Researcher: The target is a YbjN domain-containing protein from Eggerthellaceae.

Target sequence: MPSRPKSANIGMAAETGERITMADANSQALDFERALEAHGLKFDRIDVAEGDKPLVALNFGGGDFSYNHVRIHVFFDMDGESAQVVTSPIVSVPADKTAAVLLAVNSANTRFRWVKFYIDDDNDLIAEADAIISEPTGGEVLTELVGRTASIIDDVYADFMRAVWA

Starting minibinder: MKFINFDDFDPEFIKSVISLYRIFKRNGISLETMIKLLKQDPDFKDVFDDYDESDIRHFLKKLAQ

A model of the two together, with the target as the first chain:
């Protein structure tokens, strides 16, 4: 079992007794970017302020997808041991359709693993997932999870739209 | 100094800014990152490039109300 980080990893963080959590989170974001590149997936590395979580975003939609556009944000927790996948609003939910959409949300959540759907405080339908990650597999885990998120939304999008327009 | 007036924009554009702000806030992302994004991202920069960071910060704080 290694008892200390490699010197290259330490170079990203101050050696003043601080943990190298930011370097670990940034290393995981870079691993994800490399995995995305290897799979031919386009992404944006978002330039974040000092002290903020590393952030990578992707766009899905059009072509054979049932939806035109969904943006997926991946936030890397500062300890480098987990990441959160959060989508842009999939649909906006009219107030008089909340009950119908909640039934469709429950159905989607029971049909699929990996991803949860919910209506947020602004009445937007959101998909969200979390991953526990570590080197060397974190990038591949997140690439798979993001792809599954996009595919699961594709499978249920028509159900959400029917509930909104019913 | 330019005040950013919500009524001067397409409502769908404002909704997209609000949605992004909410996602960032929920995930503990600073207002500073949001401001950087609005000035740099091709979807937003054509609107926000003309505004100082302080004007954008004021605008975003009004959204938080």
């Amino acid at each position: 079992m290694p008892s200390r980080p490699k010197s290259a990893n330490i170079g990203m963080a101050a050696e003043t007794g601080e943990r190298i959590t930011m370097a670990d989170a940034n290393s995981q974001a870079l691993d994800f970017e490399r995995a995305l590149e290897a799979h031919g997936l386009k992404f944006d590395r978002i330039d974040v302020a000092e002290g903020d979580k590393p952030l990578v975003a992707l766009n899905f939609g059009g072509g054979d997808f049932s939806y035109n556009h969904v943006r997926i944000h991946v936030f890397f927790d500062m300890d480098g041991e987990s990441a959160q996948v959060v989508t842009s609003p999939i649909v906006s939910v009219p107030a008089d359709k909340t009950a119908a959409v909640l039934l469709a949300v429950n159905s989607a959540n029971t049909r699929f693993r990996w991803v949860k759907f919910y209506i947020d405080d602004d009445n937007d339908l959101i998909a969200e997932a979390d991953a526990i990650i570590s080197e060397p597999t974190g990038g591949e885990v997140l690439t798979e999870l993001v792809g599954r998120t996009a595919s699961i939304i594709d499978d249920v999008y028509a159900d959400f739209m029917r509930a909104v327009w019913a | 100094m330019k005040f950013i007036n919500f009524d001067d924009f397409d409502p769908e554009f404002i909704k997209s800014v609000i949605s992004l702000y909410r996602i960032f806030k929920r995930n503990g992302i600073s207002l500073e990152t949001m401001i950087k994004l609005l000035k740099q991202d091709p979807d937003f920069k054509d609107v926000f490039d003309d505004y100082d960071e302080s004007d954008i910060r004021h605008f975003l704080k009004k959204l938080a109300q």

Modeller: All structures and outcomes here are computed predictions, and none is a measurement.

Researcher: What do the binder substitutions I23M and L37F do together?

Modeller: The candidate is predicted to bind more tightly and becomes the baseline. In helix 1, I23 rests on the target's F75, while the longer M23 also reaches H73 and V86. In helix 2, L37 meets the target's I46, and the ring of F37 adds L55 and H73. Both appear to cover more of a largely nonpolar strand surface, though their contributions cannot be separated.

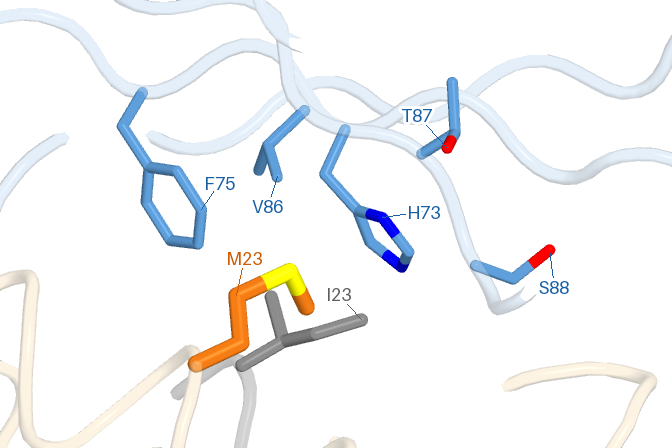
I23M beside target H73, F75 and V86, with the old side chain gray, the new one orange and target residues blue. In every panel, a dashed line is a polar contact in that particular model; only those that persist from model to model count as bonds in the text.

Researcher: What about M23N with P42R?

Modeller: Predicted binding is far weaker, and the binder has no reliable placement. Short, polar asparagine seems a poor substitute for methionine against the target's H73, F75 and V86. The binder's loop residue P42 only grazes target D44 and R71, but replacing it could alter the loop, so either substitution may be responsible.

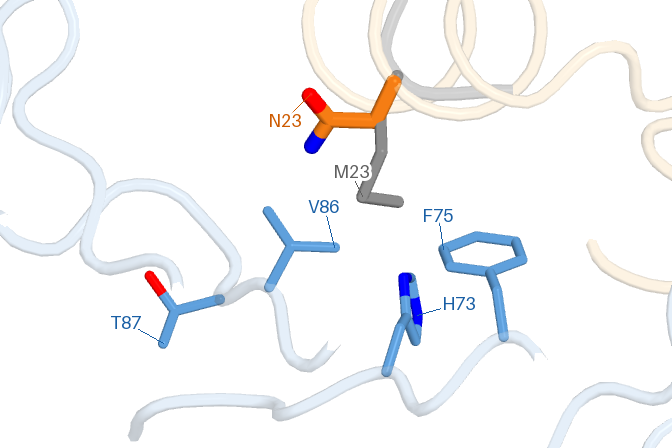
M23N with target H73, F75 and V86.

Researcher: And E12W with F37M?

Modeller: This scores far below the baseline. Binder position 12 has no lasting contact with either side chain. M37 keeps the target's I46 but loses L55 and H73, and the backbone hydrogen bond from binder N27 to target K53 disappears. Losing the broad ring is the likelier cause, although E12W could affect the binder itself.

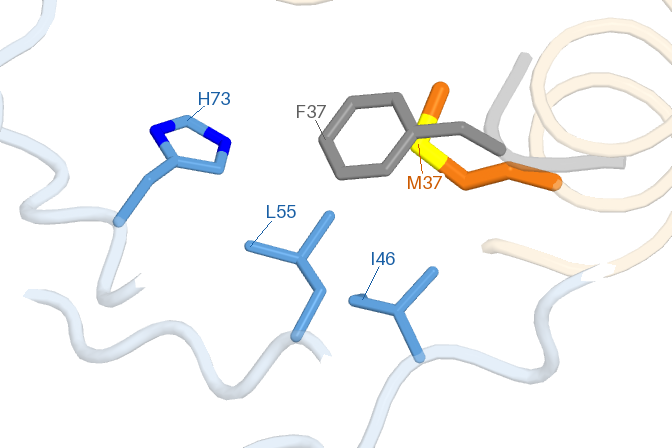
F37M with target I46, L55 and H73.

Researcher: How does R22K with E32D fare?

Modeller: It scores about level, so the baseline stays. In helix 1, lysine preserves arginine's packing and salt bridge with the target's D122, as suits another long, positive side chain. In helix 2, the shorter D32 hardly reaches target A49, where E32 packs, at no evident cost.

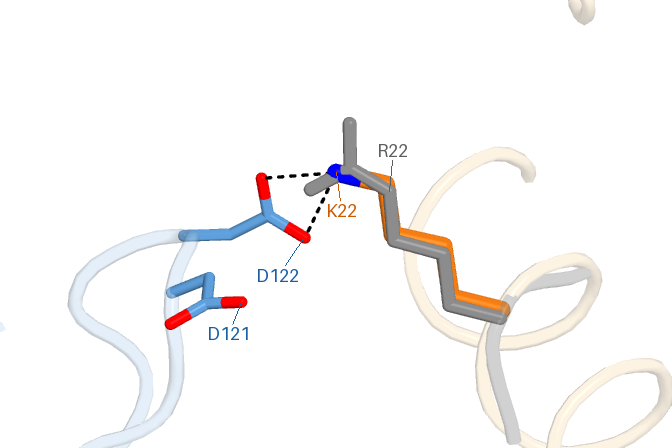
R22K near target D121 and D122.

Researcher: Suppose the pair is R22E and D41E.

Modeller: That is a poorer predicted binder. E22 brings a negative charge toward the target's D122, and the salt bridge is lost. E41, in the binder's loop, retains the salt bridge that D41 makes with target R71, although neighbouring Q40 loses contacts with target I46 and D47. The charge reversal is a plausible cause, but it is not isolated.

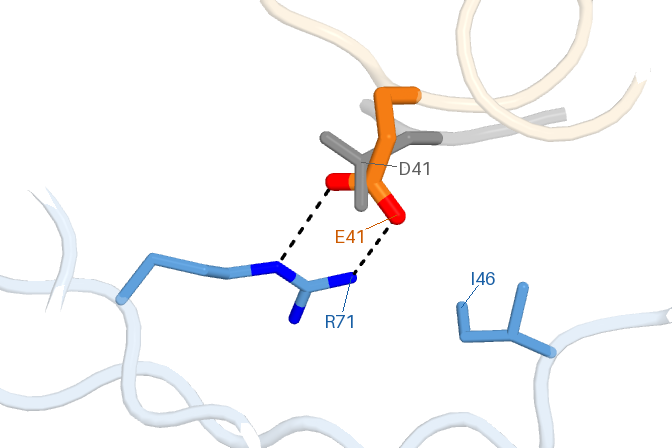
D41E with target I46 and R71.

Researcher: What happens with Q40K alone?

Modeller: It is predicted to bind more weakly. Q40, in helix 2, lies against the target's I46 and D47 and hydrogen bonds to the D47 backbone. Lysine holds no steady contact there, and binder K36 also loses its packing. A neutral amide seems to suit this loop better than a positive charge, despite the acidic residues nearby.

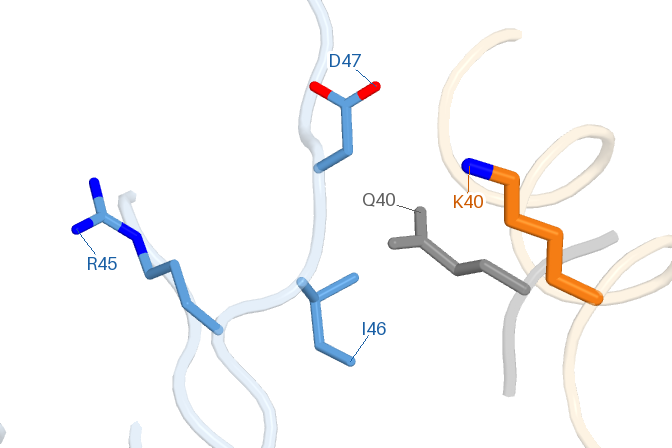
Q40K beside target R45, I46 and D47.

Researcher: And N27Q?

Modeller: Predicted binding is stronger, and this becomes the baseline. N27, in helix 1, already packs against the target's F75 and hydrogen bonds to Q84 and, through the backbone, to K53. Glutamine keeps all of this and adds another hydrogen bond to K53. Its extra carbon probably lets the amide reach both polar partners.

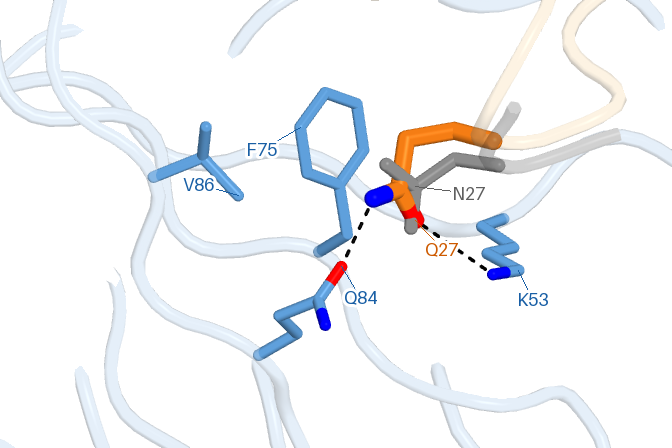
N27Q among target K53, F75, Q84 and V86.

Researcher: What comes of Q27V with T33N?

Modeller: The candidate scores far below the baseline. V27 keeps the backbone bond to target K53 and the packing on F75, but its side chain cannot hydrogen bond to K53 or Q84. In helix 2, N33 preserves threonine's bonds to target A49 and D52, while nearby binder residues lose packing. The missing amide at 27 may matter most, though crowding at 33 could contribute.

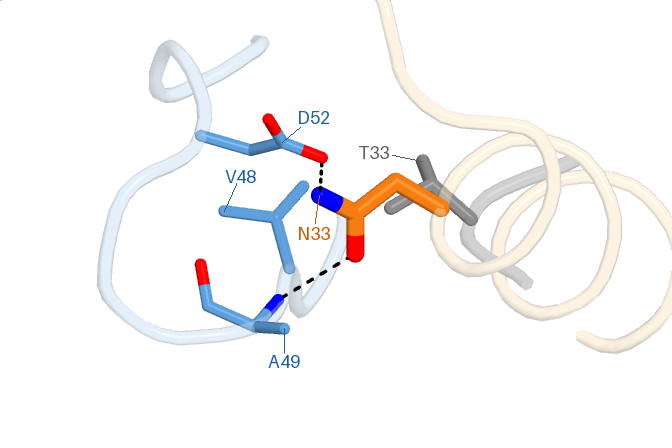
T33N with target V48, A49 and D52.

Researcher: How about S19P and M23S?

Modeller: They give a far poorer predicted binder, with no dependable docked position. S19 normally sits against the target's P89, and proline there could disrupt helix 1. Serine at 23 is too small to span target H73, F75 and V86. Either could explain the result.

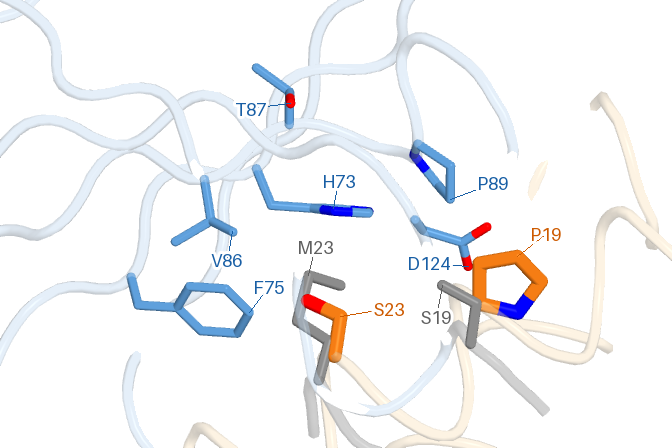
S19P and M23S near target H73, F75, V86 and P89.

Researcher: What does T33V with Q40V give?

Modeller: Predicted binding is much weaker. V33 resembles threonine in shape and still touches the target's V48 and D52, but without a hydroxyl it loses the hydrogen bonds to D52 and the A49 backbone. V40 only brushes target I46 and makes no bond to D47. Both substitutions remove polar links to the same target loop, so they may share the blame.

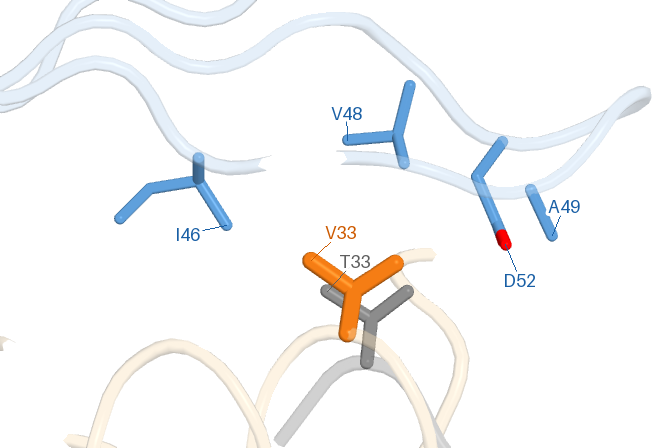
T33V with target V48, A49 and D52.

Researcher: And Q40Y with P42A?

Modeller: This pair also scores far below the baseline. Y40 does not settle against the target's I46 and D47, and A42 loses proline's packing on target D44. The binder's D41 ends up near D44, where like charges may repel. Glutamine again looks well suited to position 40, though losing the rigid proline may also count.

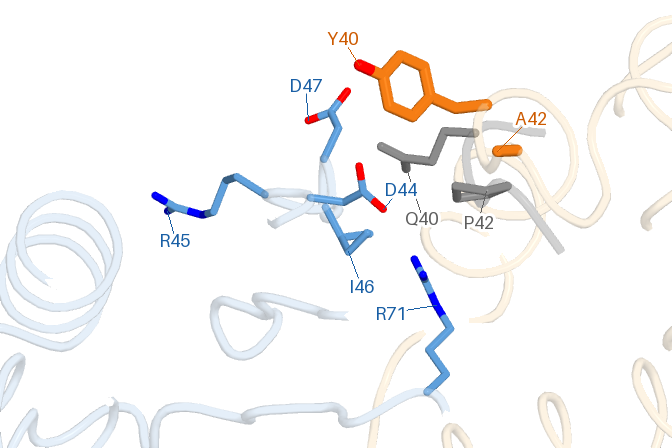
Q40Y and P42A near target D44, I46, D47 and R71.

Researcher: What about T33S by itself?

Modeller: Predicted binding is essentially unchanged, and the baseline stays. Serine still packs on the target's V48 and hydrogen bonds to D52 and the A49 backbone. The hydroxyl appears to do the useful work, with threonine's methyl group dispensable.

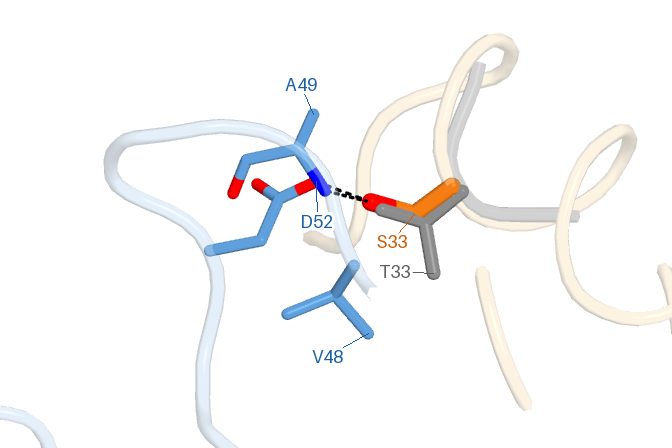
T33S with target V48, A49 and D52.

Researcher: How does L20F fare?

Modeller: It is predicted to bind more weakly. L20, in helix 1, only skims the target's H73, and phenylalanine gains no stable contact. Meanwhile, binder F37 loses its packing on target L55 and H73. The added bulk may be displacing a better placed ring.

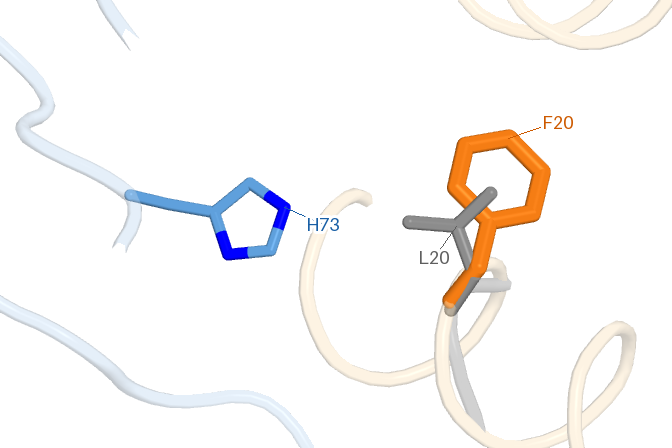
L20F near target H73.

Researcher: What happens with G28V and D41P?

Modeller: The result is a far poorer predicted binder, and it shifts on the target. Loop residue G28 scarcely touches target D52, whereas V28 packs on F75, and P41 gives up the salt bridge to target R71. New salt bridges form along helix 1, but binder S19, M23 and F24 lose packing on target P89, H73 and L55, respectively. Both substitutions restrict loop backbones, which may force the shift.

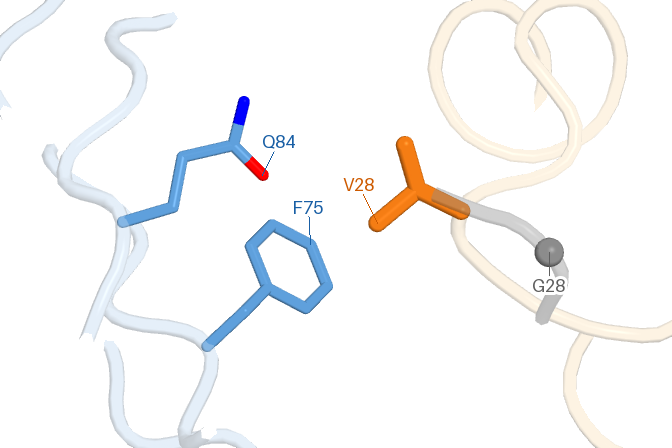
G28V near target F75 and Q84.

Researcher: And I29Q together with T33S?

Modeller: This candidate scores above the baseline and replaces it. In the loop between helices 1 and 2, Q29 keeps isoleucine's packing on the target's D52, K53 and F75 and adds a hydrogen bond to the K53 backbone. S33 retains threonine's contacts. Elsewhere, binder R26 gains a salt bridge to target E128, while binder K36 loses one to D47. Since T33S alone makes little difference, I29Q probably supplies the gain.

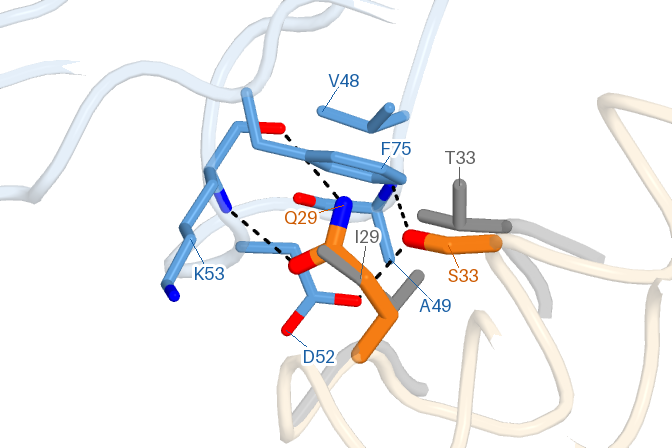
I29Q and T33S with target V48, A49, D52, K53 and F75.

Researcher: What do S19A and H58D do?

Modeller: They score about the same as the baseline, so neither is kept. Alanine rests on the target's P89 just as serine does. Binder position 58, in helix 4, has no persistent target contact with either side chain.

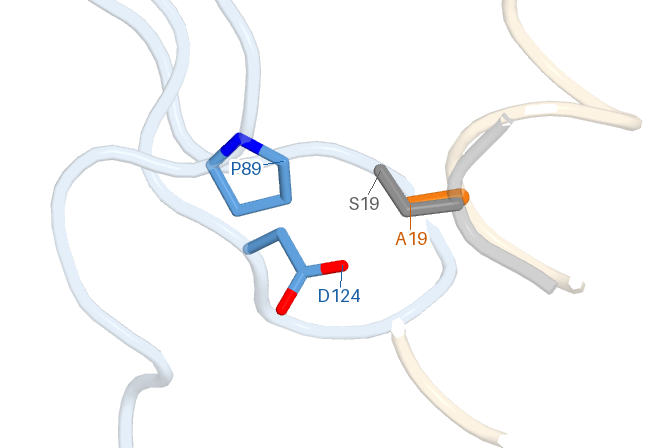
S19A near target P89 and D124.

Researcher: How about K36N?

Modeller: Predicted binding holds roughly steady, and lysine stays. K36, in helix 2, lies along the target's D47, V48 and A49. The shorter asparagine trades that packing for a hydrogen bond to the D47 backbone, apparently an even exchange.

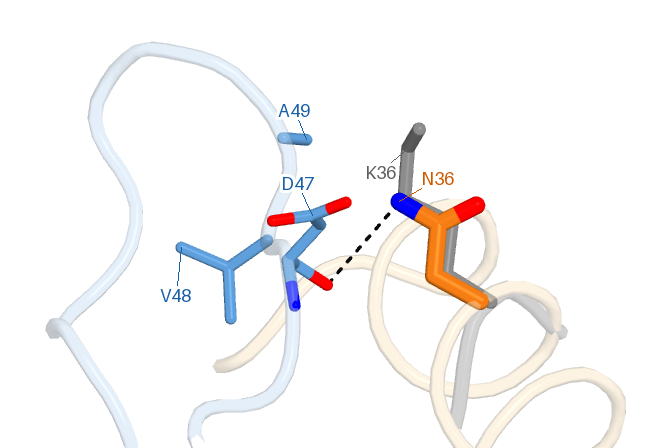
K36N with target D47, V48 and A49.

Researcher: And K36N combined with S16A?

Modeller: That scores level too, leaving the baseline in place. N36 makes the same trade at the target's D47, and neither serine nor alanine at binder position 16 engages the target consistently.

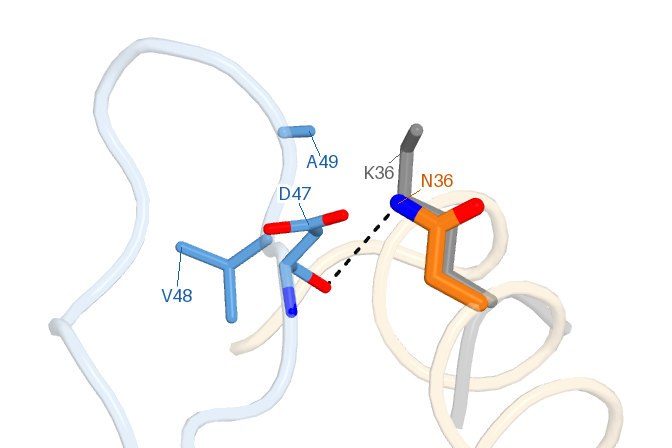
K36N beside target D47, V48 and A49.

Researcher: What does S19A do alone?

Modeller: It is a comparable predicted binder and is not carried forward. Packing on the target's P89 persists, suggesting that this spot accepts a small side chain with or without a hydroxyl.

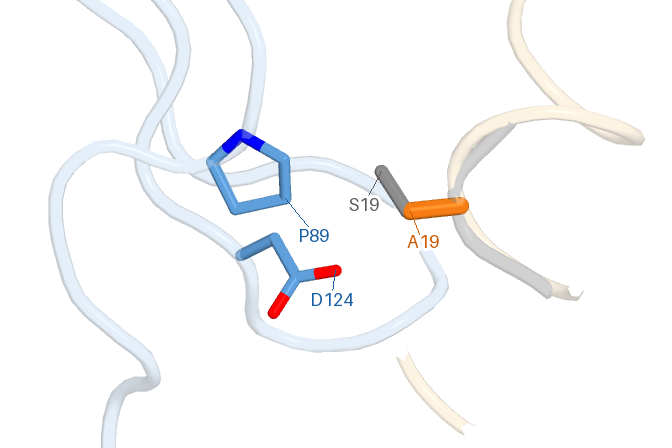
S19A beside target P89 and D124.

Researcher: Which design comes out best overall?

Modeller: The one carrying I23M, N27Q, I29Q, T33S and L37F. It scores far above the starting design, and its interface is predicted with confidence.

Final sequence: MKFINFDDFDPEFIKSVISLYRMFKRQGQSLESMIKFLKQDPDFKDVFDDYDESDIRHFLKKLAQ

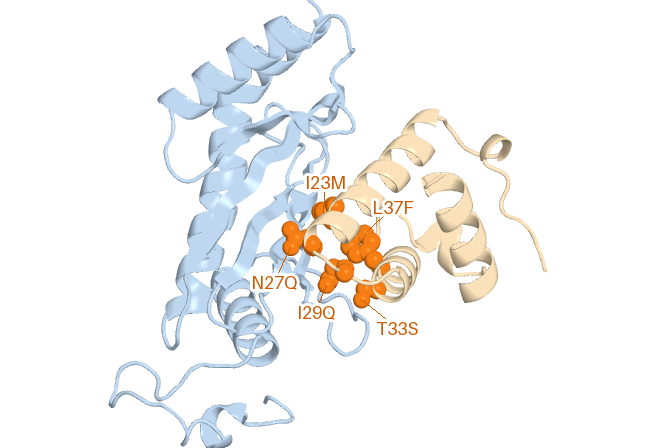
The final complex, with the target pale blue, the binder pale orange and side chains that differ from the start as orange spheres.

Researcher: So what does this target want from a binder?

Modeller: The predictions favor large nonpolar side chains over the target's strands: binder M23 on H73, F75 and V86, and F37 across I46, L55 and H73, with binder F24 also on L55. Around that core they favor neutral hydrogen-bonding groups. Glutamine at binder position 27 reaches target K53 and Q84, while glutamines at 29 and 40 reach the backbones of K53 and D47. Serine or threonine at 33 serves target A49 and D52. At the edges, the favored designs keep a positive residue at 22 facing target D122 and an acid at 41 facing R71. Position 19 accepts serine or alanine, and 36 accepts lysine or asparagine.

The predictions argue against phenylalanine at 20 and lysine at 40. With less certainty, because these substitutions come in pairs, they also disfavor small polar residues at 23, losing the ring at 37, valine at 27, 28 or 33, valine or tyrosine at 40, an acid at 22, and proline at 19 or 41.